Side-chain replacements in a minibinder against a DUF2190 family protein

The target was a DUF2190 family protein, possibly one domain of it: MANTFKLKTKPSLTTSLAAYYTVPSSTTAVVLGISLANITSGSVTADVLVVSDTSDTETNANTYLGKGLPIPAGGTLEIMQGNKLVLQTTDAIQAKASATSSVDLLISVMEIT

Starting binder: DPDEIVRNIPVDVDDPFELLRIATARAMEVAAEVGATDIRIRWGPDPRSGDGRYAVEFTFLSASGRRYRLRFARPPR

Co-folded model of the target and the binder:
């Protein structure tokens, strides 16, 4: 069993949900943190969705970690503080922002193979 | 940090999303008053609550160089 720590980055989220981390084959991922930084001078919101692939893992529905999360101008919102989110192969983290060119995403994970 | 300004602000709501909204509005009033930069917001379960209720914690640096920590959580029972 090997533990590998990874950082996933996505500058400038779009206004449509898209996956920015998908768990690799034969892998269990522990999501250590998700950071959303508003790089503009205005208020924006962001959505973060956990996609559960029921064909390969648990029978689960896709579920928002947060929807319409407020991020004030120049602020960074850190979610998952104190939580552990465990994902299996093909599960994904999707995200979007209320405006283009506004929110940068970071996802910290530990992958167990 | 002995020079950090720490404020614990009670907000009596159970909904973690409403807590975040209220905390953000109130913290940004303070942030504007002190010319804040480097604003970071931690939102998640409050280890002090014992029951999984959320807290919101803002940290920032004032224009005068003072560090602030504002913590918003439901009052202790």

All structures and binding effects described here were computed, not measured.

1. M28->R changed a residue of the binder's first helix that lay against target P72. Compared with the starting design, which served as the first template, the variant was predicted to weaken binding greatly. No reliable binding mode emerged. A proline ring offers a nonpolar surface, which methionine probably covered better than a charged arginine could.

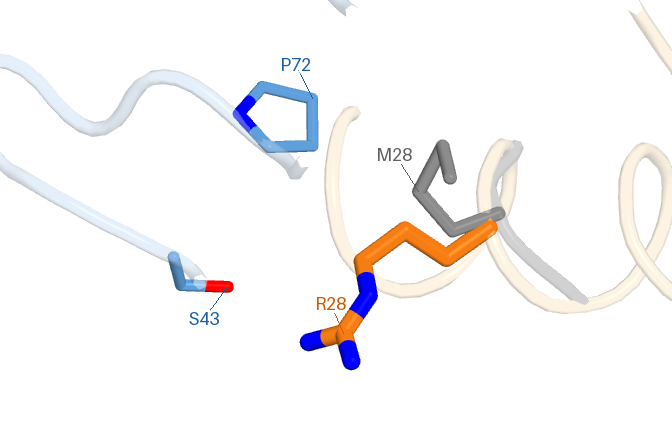
M28->R overlaid on the template's pose near target S43 and P72, with the old side chain gray, the new one orange and target residues blue. Each close-up shows one of several predicted models, with close polar atoms joined by dashes; the text counts only contacts that most of the models share.

2. L20->I and I39->P were made together. Helix residue L20 had touched target P70 and L77, while loop residue I39 had rested on target G75 and shared a backbone hydrogen bond with T76. The pair brought a large predicted loss, and the complex could not be modelled with confidence. Proline lacks an amide hydrogen and isoleucine branches close to the helix backbone, so either could have been responsible.

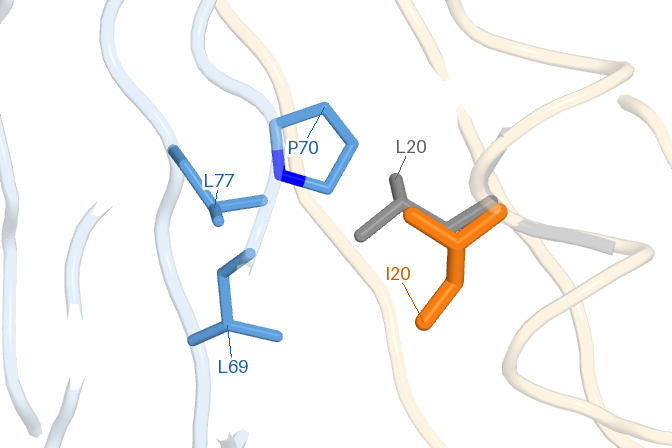
L20->I overlaid on the template's pose, with target L69, P70 and L77.

3. I39->L altered only the loop residue that met target G75 and T76. It was computed to be unfavorable, and the binder's placement became uncertain. Leucine is just as hydrophobic, so shape probably mattered: isoleucine's beta branch favors the extended backbone used in strand pairing.

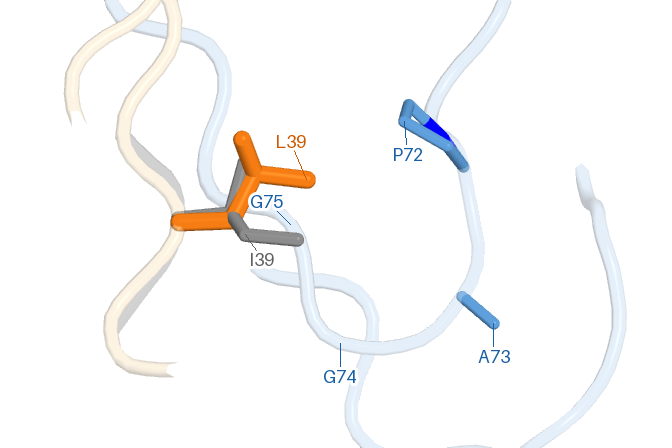
I39->L beside target P72, A73, G74 and G75.

4. I41->S fell in the binder's second strand, where isoleucine had contacted target P72, T76 and L77 and made backbone hydrogen bonds with T76 and E78. The replacement was predicted to be severely damaging, leaving no dependable pose. Serine can form the same backbone bonds, but it probably left the hydrophobic space beside them unfilled.

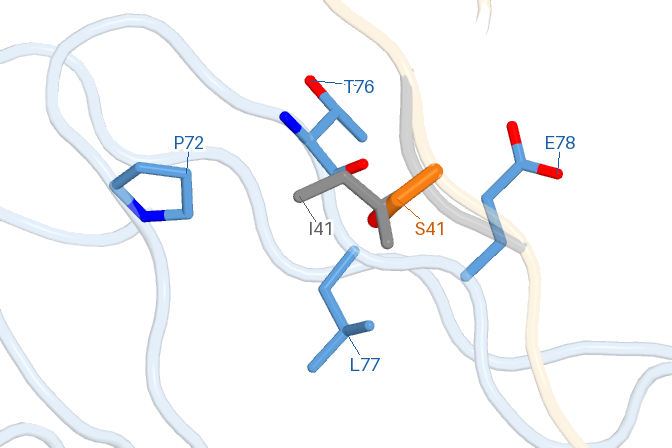
I41->S placed on the template's pose, with target P72, T76, L77 and E78.

5. W43->E replaced a tryptophan on the same strand that had covered target L69 and I79 and bonded to the backbone of E78. This was expected to hurt badly, and no convincing complex was obtained. Trading a broad ring for a carboxylate likely sacrificed nonpolar packing and brought a charge against hydrophobic side chains.

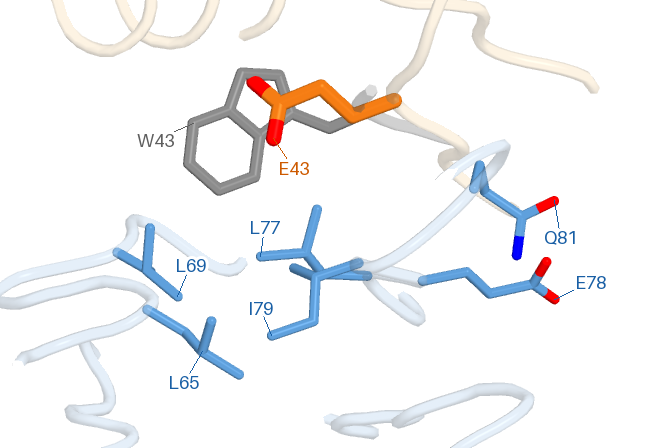
W43->E placed on the template's pose, with target L65, L69, L77, E78, I79 and Q81.

6. R42->F changed the strand residue between I41 and W43, an arginine that had lain against target Q81 and hydrogen-bonded to it. The variant was predicted to strengthen binding and became the template. F42 contacted both E78 and Q81 on the target, although binder L20 lost touch with target L77. The ring may have made up for the missing hydrogen bond by lying across the aliphatic parts of those two polar side chains.

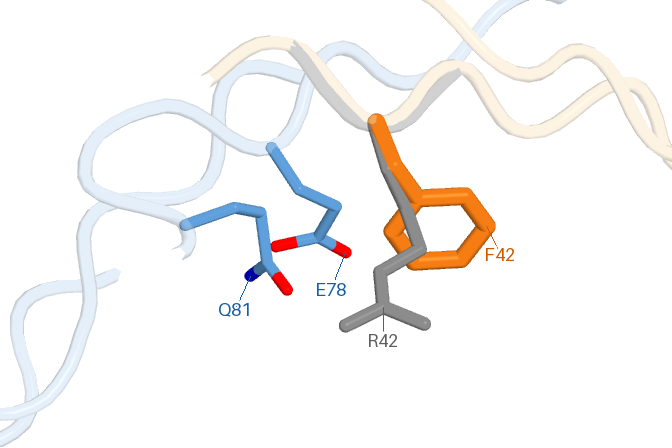
R42->F with target E78 and Q81.

7. V56->A shortened a residue in the binder's third strand that had no persistent contact with the target. The result was a large predicted loss, with no trustworthy pose. Interface contacts did not explain it. Valine suits a beta strand much better than alanine and may have supported the fold behind the binding surface.

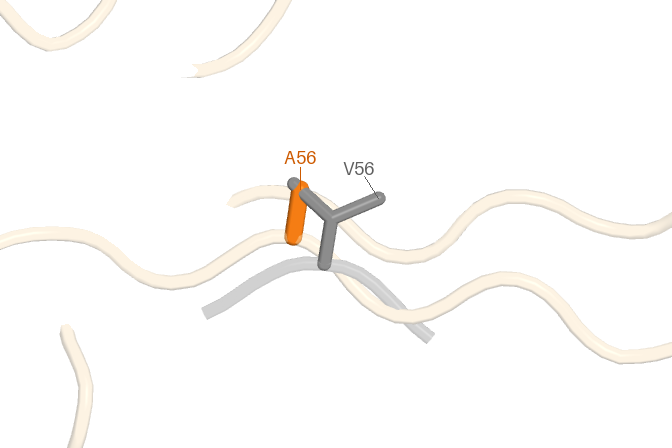
V56->A, with no target residue near enough to be drawn.

8. D1->G and E57->V removed two acidic side chains, at the binder's N terminus and in its third strand, neither in steady contact with the target. Together they were computed to be favorable, and both passed into the template. The new residues made no lasting target contacts either. Better strand propensity or reduced negative charge might have contributed, but the effect could not be assigned to either replacement.

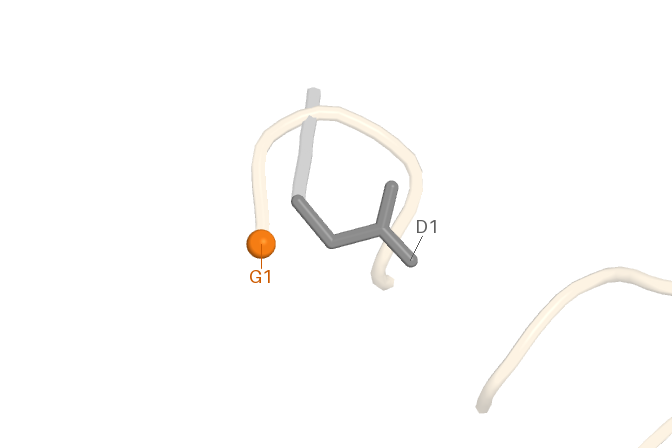
D1->G, with no target residue within drawing range.

9. G44->L added a side chain in the second strand, where glycine had only grazed target Q81. It was predicted to weaken binding sharply. L44 found no stable contact with the target, so its bulk bought no packing. The strand may have needed glycine's backbone freedom or small size just before P45.

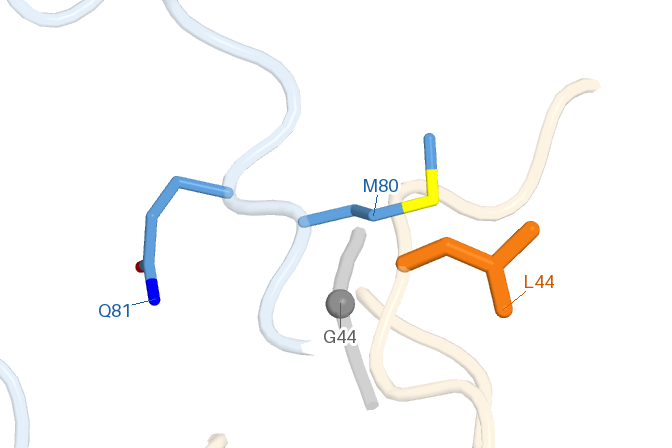
G44->L next to target M80 and Q81.

10. F17->V shrank a residue of the first helix whose ring had spread over target G68, L69 and P70. This was predicted to be advantageous and was carried forward in the template. V17 touched only target L69, which binder L20 now reached as well. The smaller side chain may have let the helix settle more comfortably, even though position 17 itself covered less of the target.

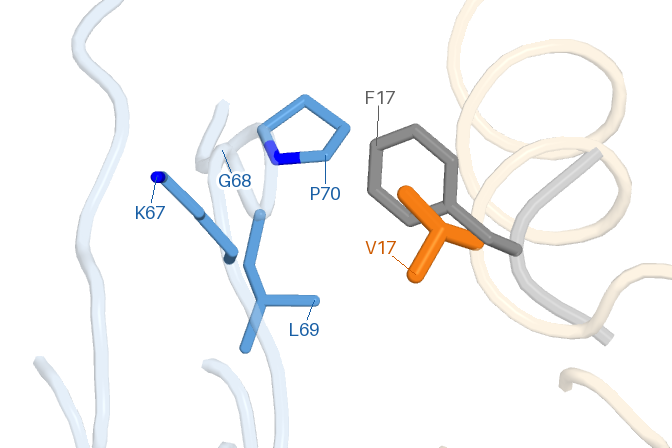
F17->V with target K67, G68, L69 and P70.

11. L20->F enlarged the helix residue that now sat against target L69, P70 and L77. The replacement was computed to be strongly unfavorable. F20 kept all three partners, and binder R21 gained a hydrogen bond to the backbone of target G68. However, binder V17 lost target L69 and binder I41 lost target G75, suggesting that the ring was accommodated at the expense of its neighbors.

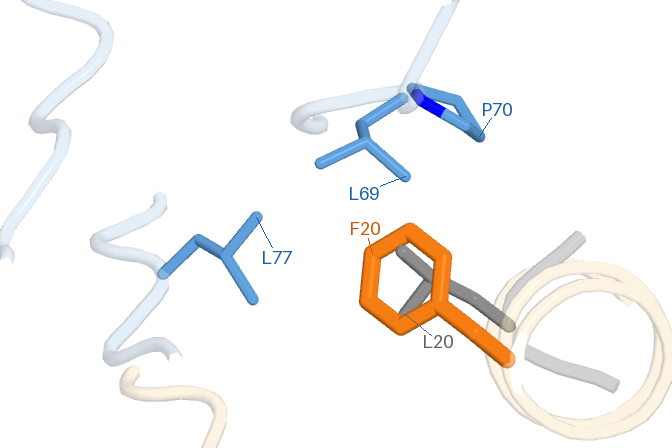
L20->F among target L69, P70 and L77.

12. L20->V put a smaller side chain at the same contact with target L69, P70 and L77. A large loss was predicted, and the binder had no well-defined position on the target. Valine is shorter and less suited to a helix. With phenylalanine also disfavored, the site appeared to require leucine's particular reach and shape.

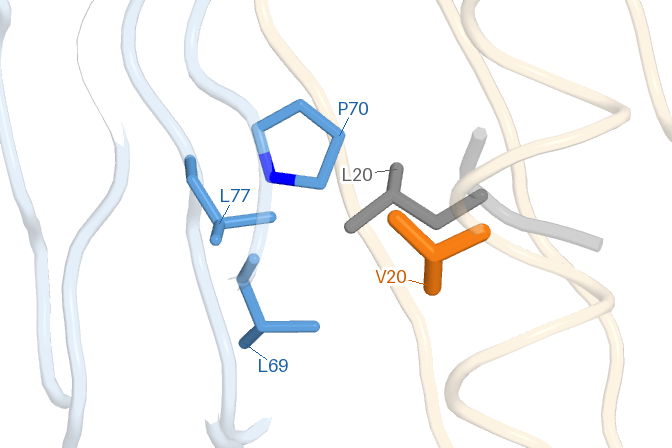
L20->V among target L69, P70 and L77.

13. I41->L moved the branch point of a side chain that, in this template, touched target P72, G75 and L77, while its backbone paired with T76 and E78. The variant was expected to hurt considerably and gave no credible binding mode. Volume and hydrophobicity were unchanged, which pointed to a need for beta branching, as at position 39.

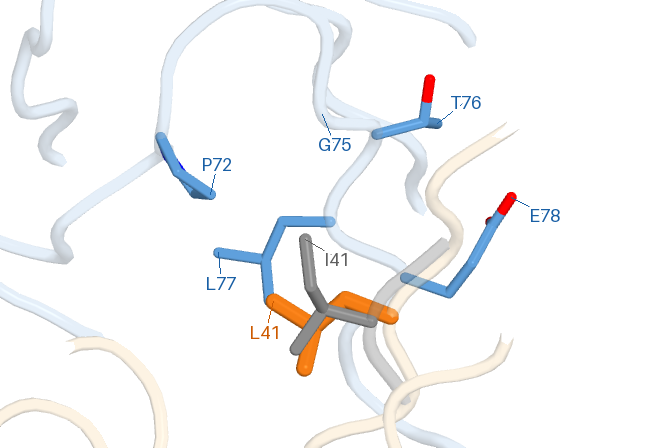
I41->L superimposed on the template's pose, with target P72, G75, T76, L77 and E78.

14. I41->V trimmed one carbon from the same isoleucine over target P72, G75 and L77. It was predicted to weaken binding. V41 retained target P72 and L77 and both backbone partners, but lost G75. Around it, binder I39 and F58 came into contact with target P72, and binder T24 shifted from P72 to P70. Beta branching probably preserved the strand pairing, making this milder than serine or leucine, while the repacking did not fully replace the missing carbon.

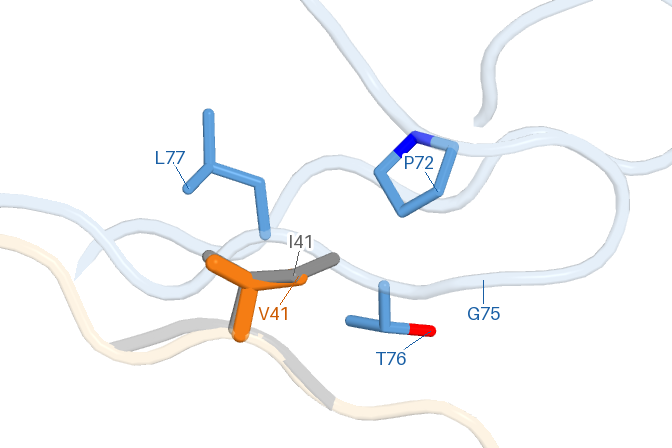
I41->V with target P72, G75, T76 and L77.

15. T37->S removed a methyl group from a binder loop residue with no regular target contact. It was predicted to be tolerated, with essentially no change, and the template kept threonine. S37 also stayed clear of the target, and a similar small polar residue presumably served the loop equally well.

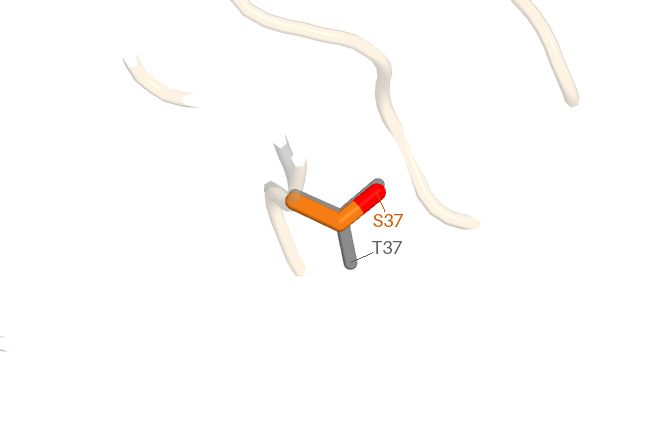
T37->S, with no target residue close enough to show.

16. W43->M and G44->E changed adjacent strand positions. W43 had by now been contacting target L65, L69 and I79, with backbone bonds to E78 and M80, whereas G44 had merely brushed target Q81. The combination was predicted to be very damaging. M43 touched target L77 and I79 and kept the E78 bond, but lost L65, L69 and the M80 bond. E44 lay against target Q81, and binder Y54 gained a hydrogen bond to target N83. Reduced hydrophobic coverage and shorter strand pairing were plausible causes, but losing glycine had also been costly on its own, so the blame could not be divided.

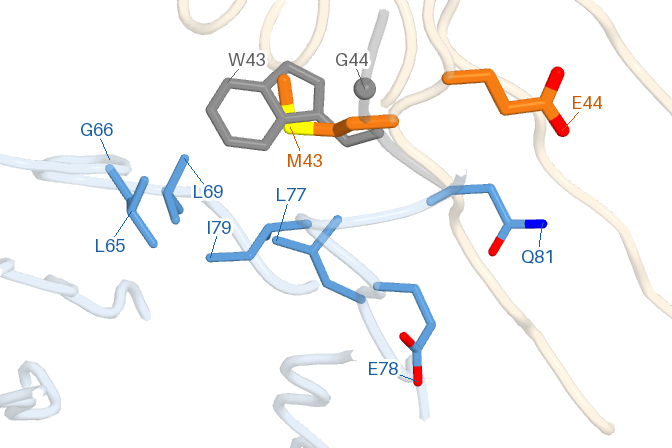
W43->M and G44->E with target L65, G66, L69, L77, E78, I79 and Q81.

17. F42->R restored the original residue where phenylalanine had lain across target E78 and Q81. The effect was computed to be about neutral, and phenylalanine stayed in the template. R42 touched only target Q81, without its earlier hydrogen bond. The ring's earlier advantage thus seemed to depend on the surrounding sequence, and the contacts did not show why it had faded.

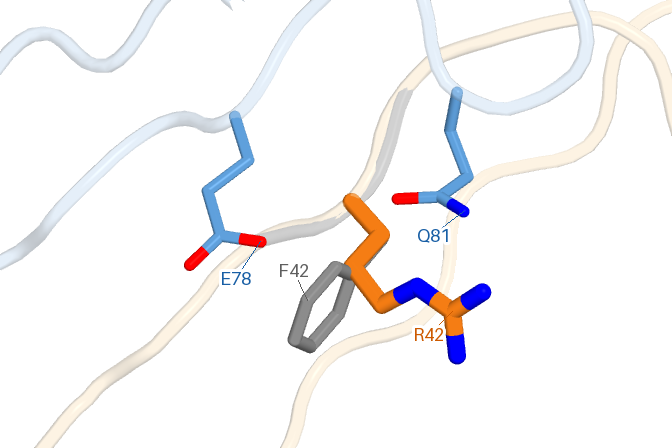
F42->R with target E78 and Q81.

18. I41->P introduced proline at the strand position that contacted target P72, G75 and L77 and paired with T76 and E78. The predicted loss was large, and no pose could be assigned reliably. Proline cannot donate a backbone hydrogen bond, so it likely broke the pairing as well as giving up isoleucine's fit.

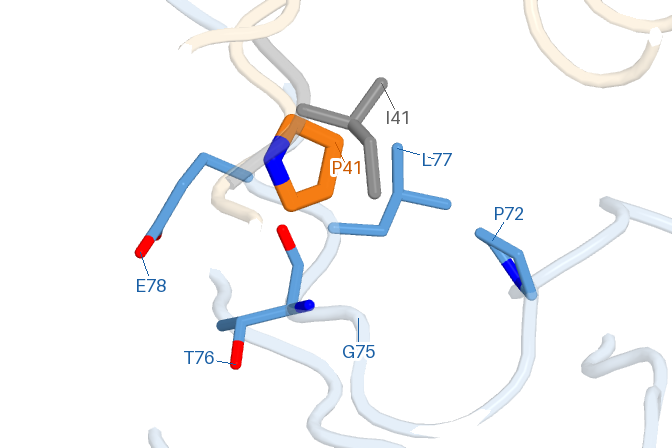
I41->P superimposed on the template's pose, with target P72, G75, T76, L77 and E78.

The best design was variant 10, which carried D1->G, F17->V, R42->F and E57->V. It was predicted to bind far better than the starting design, and its interface was modelled with confidence.

Final binder: GPDEIVRNIPVDVDDPVELLRIATARAMEVAAEVGATDIRIFWGPDPRSGDGRYAVVFTFLSASGRRYRLRFARPPR

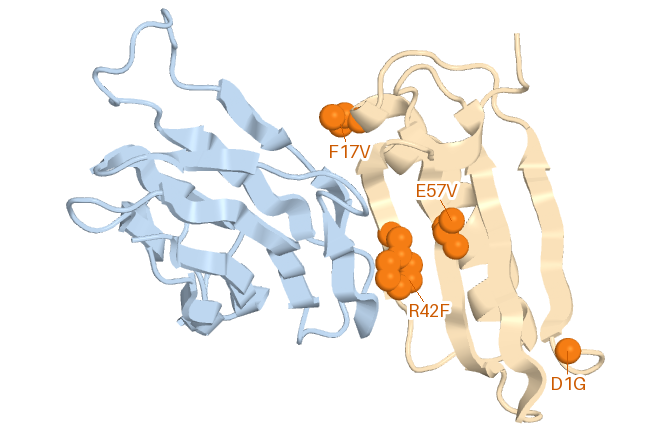
The final complex, with the target pale blue, the binder pale orange and side chains that differ from the start as orange spheres.

The predictions favored a binder that paired its backbone with target T76, E78 and M80, through positions 39, 41 and 43, and covered the adjoining hydrophobic surface with closely fitted side chains. Isoleucine was preferred at 39 and 41, and tryptophan at 43, where it spanned target L65, L69 and I79. On the helix, the preferences were leucine at 20 against target L69, P70 and L77, valine over phenylalanine at 17, and methionine over arginine at 28 beside target P72.

Position 42 accepted phenylalanine or arginine, and 37 threonine or serine. Binder R21 and T24 on target P70 and P72, the salt bridge from binder R40 to target E78, and binder P45 on target N83 completed the modelled interface but were never varied. The predictions argued against charged or polar residues at the hydrophobic contacts, proline in the pairing segment, and even conservative shape changes at 20, 39 and 41. They also favored keeping binder G44 and V56, although those residues made little or no contact with the target.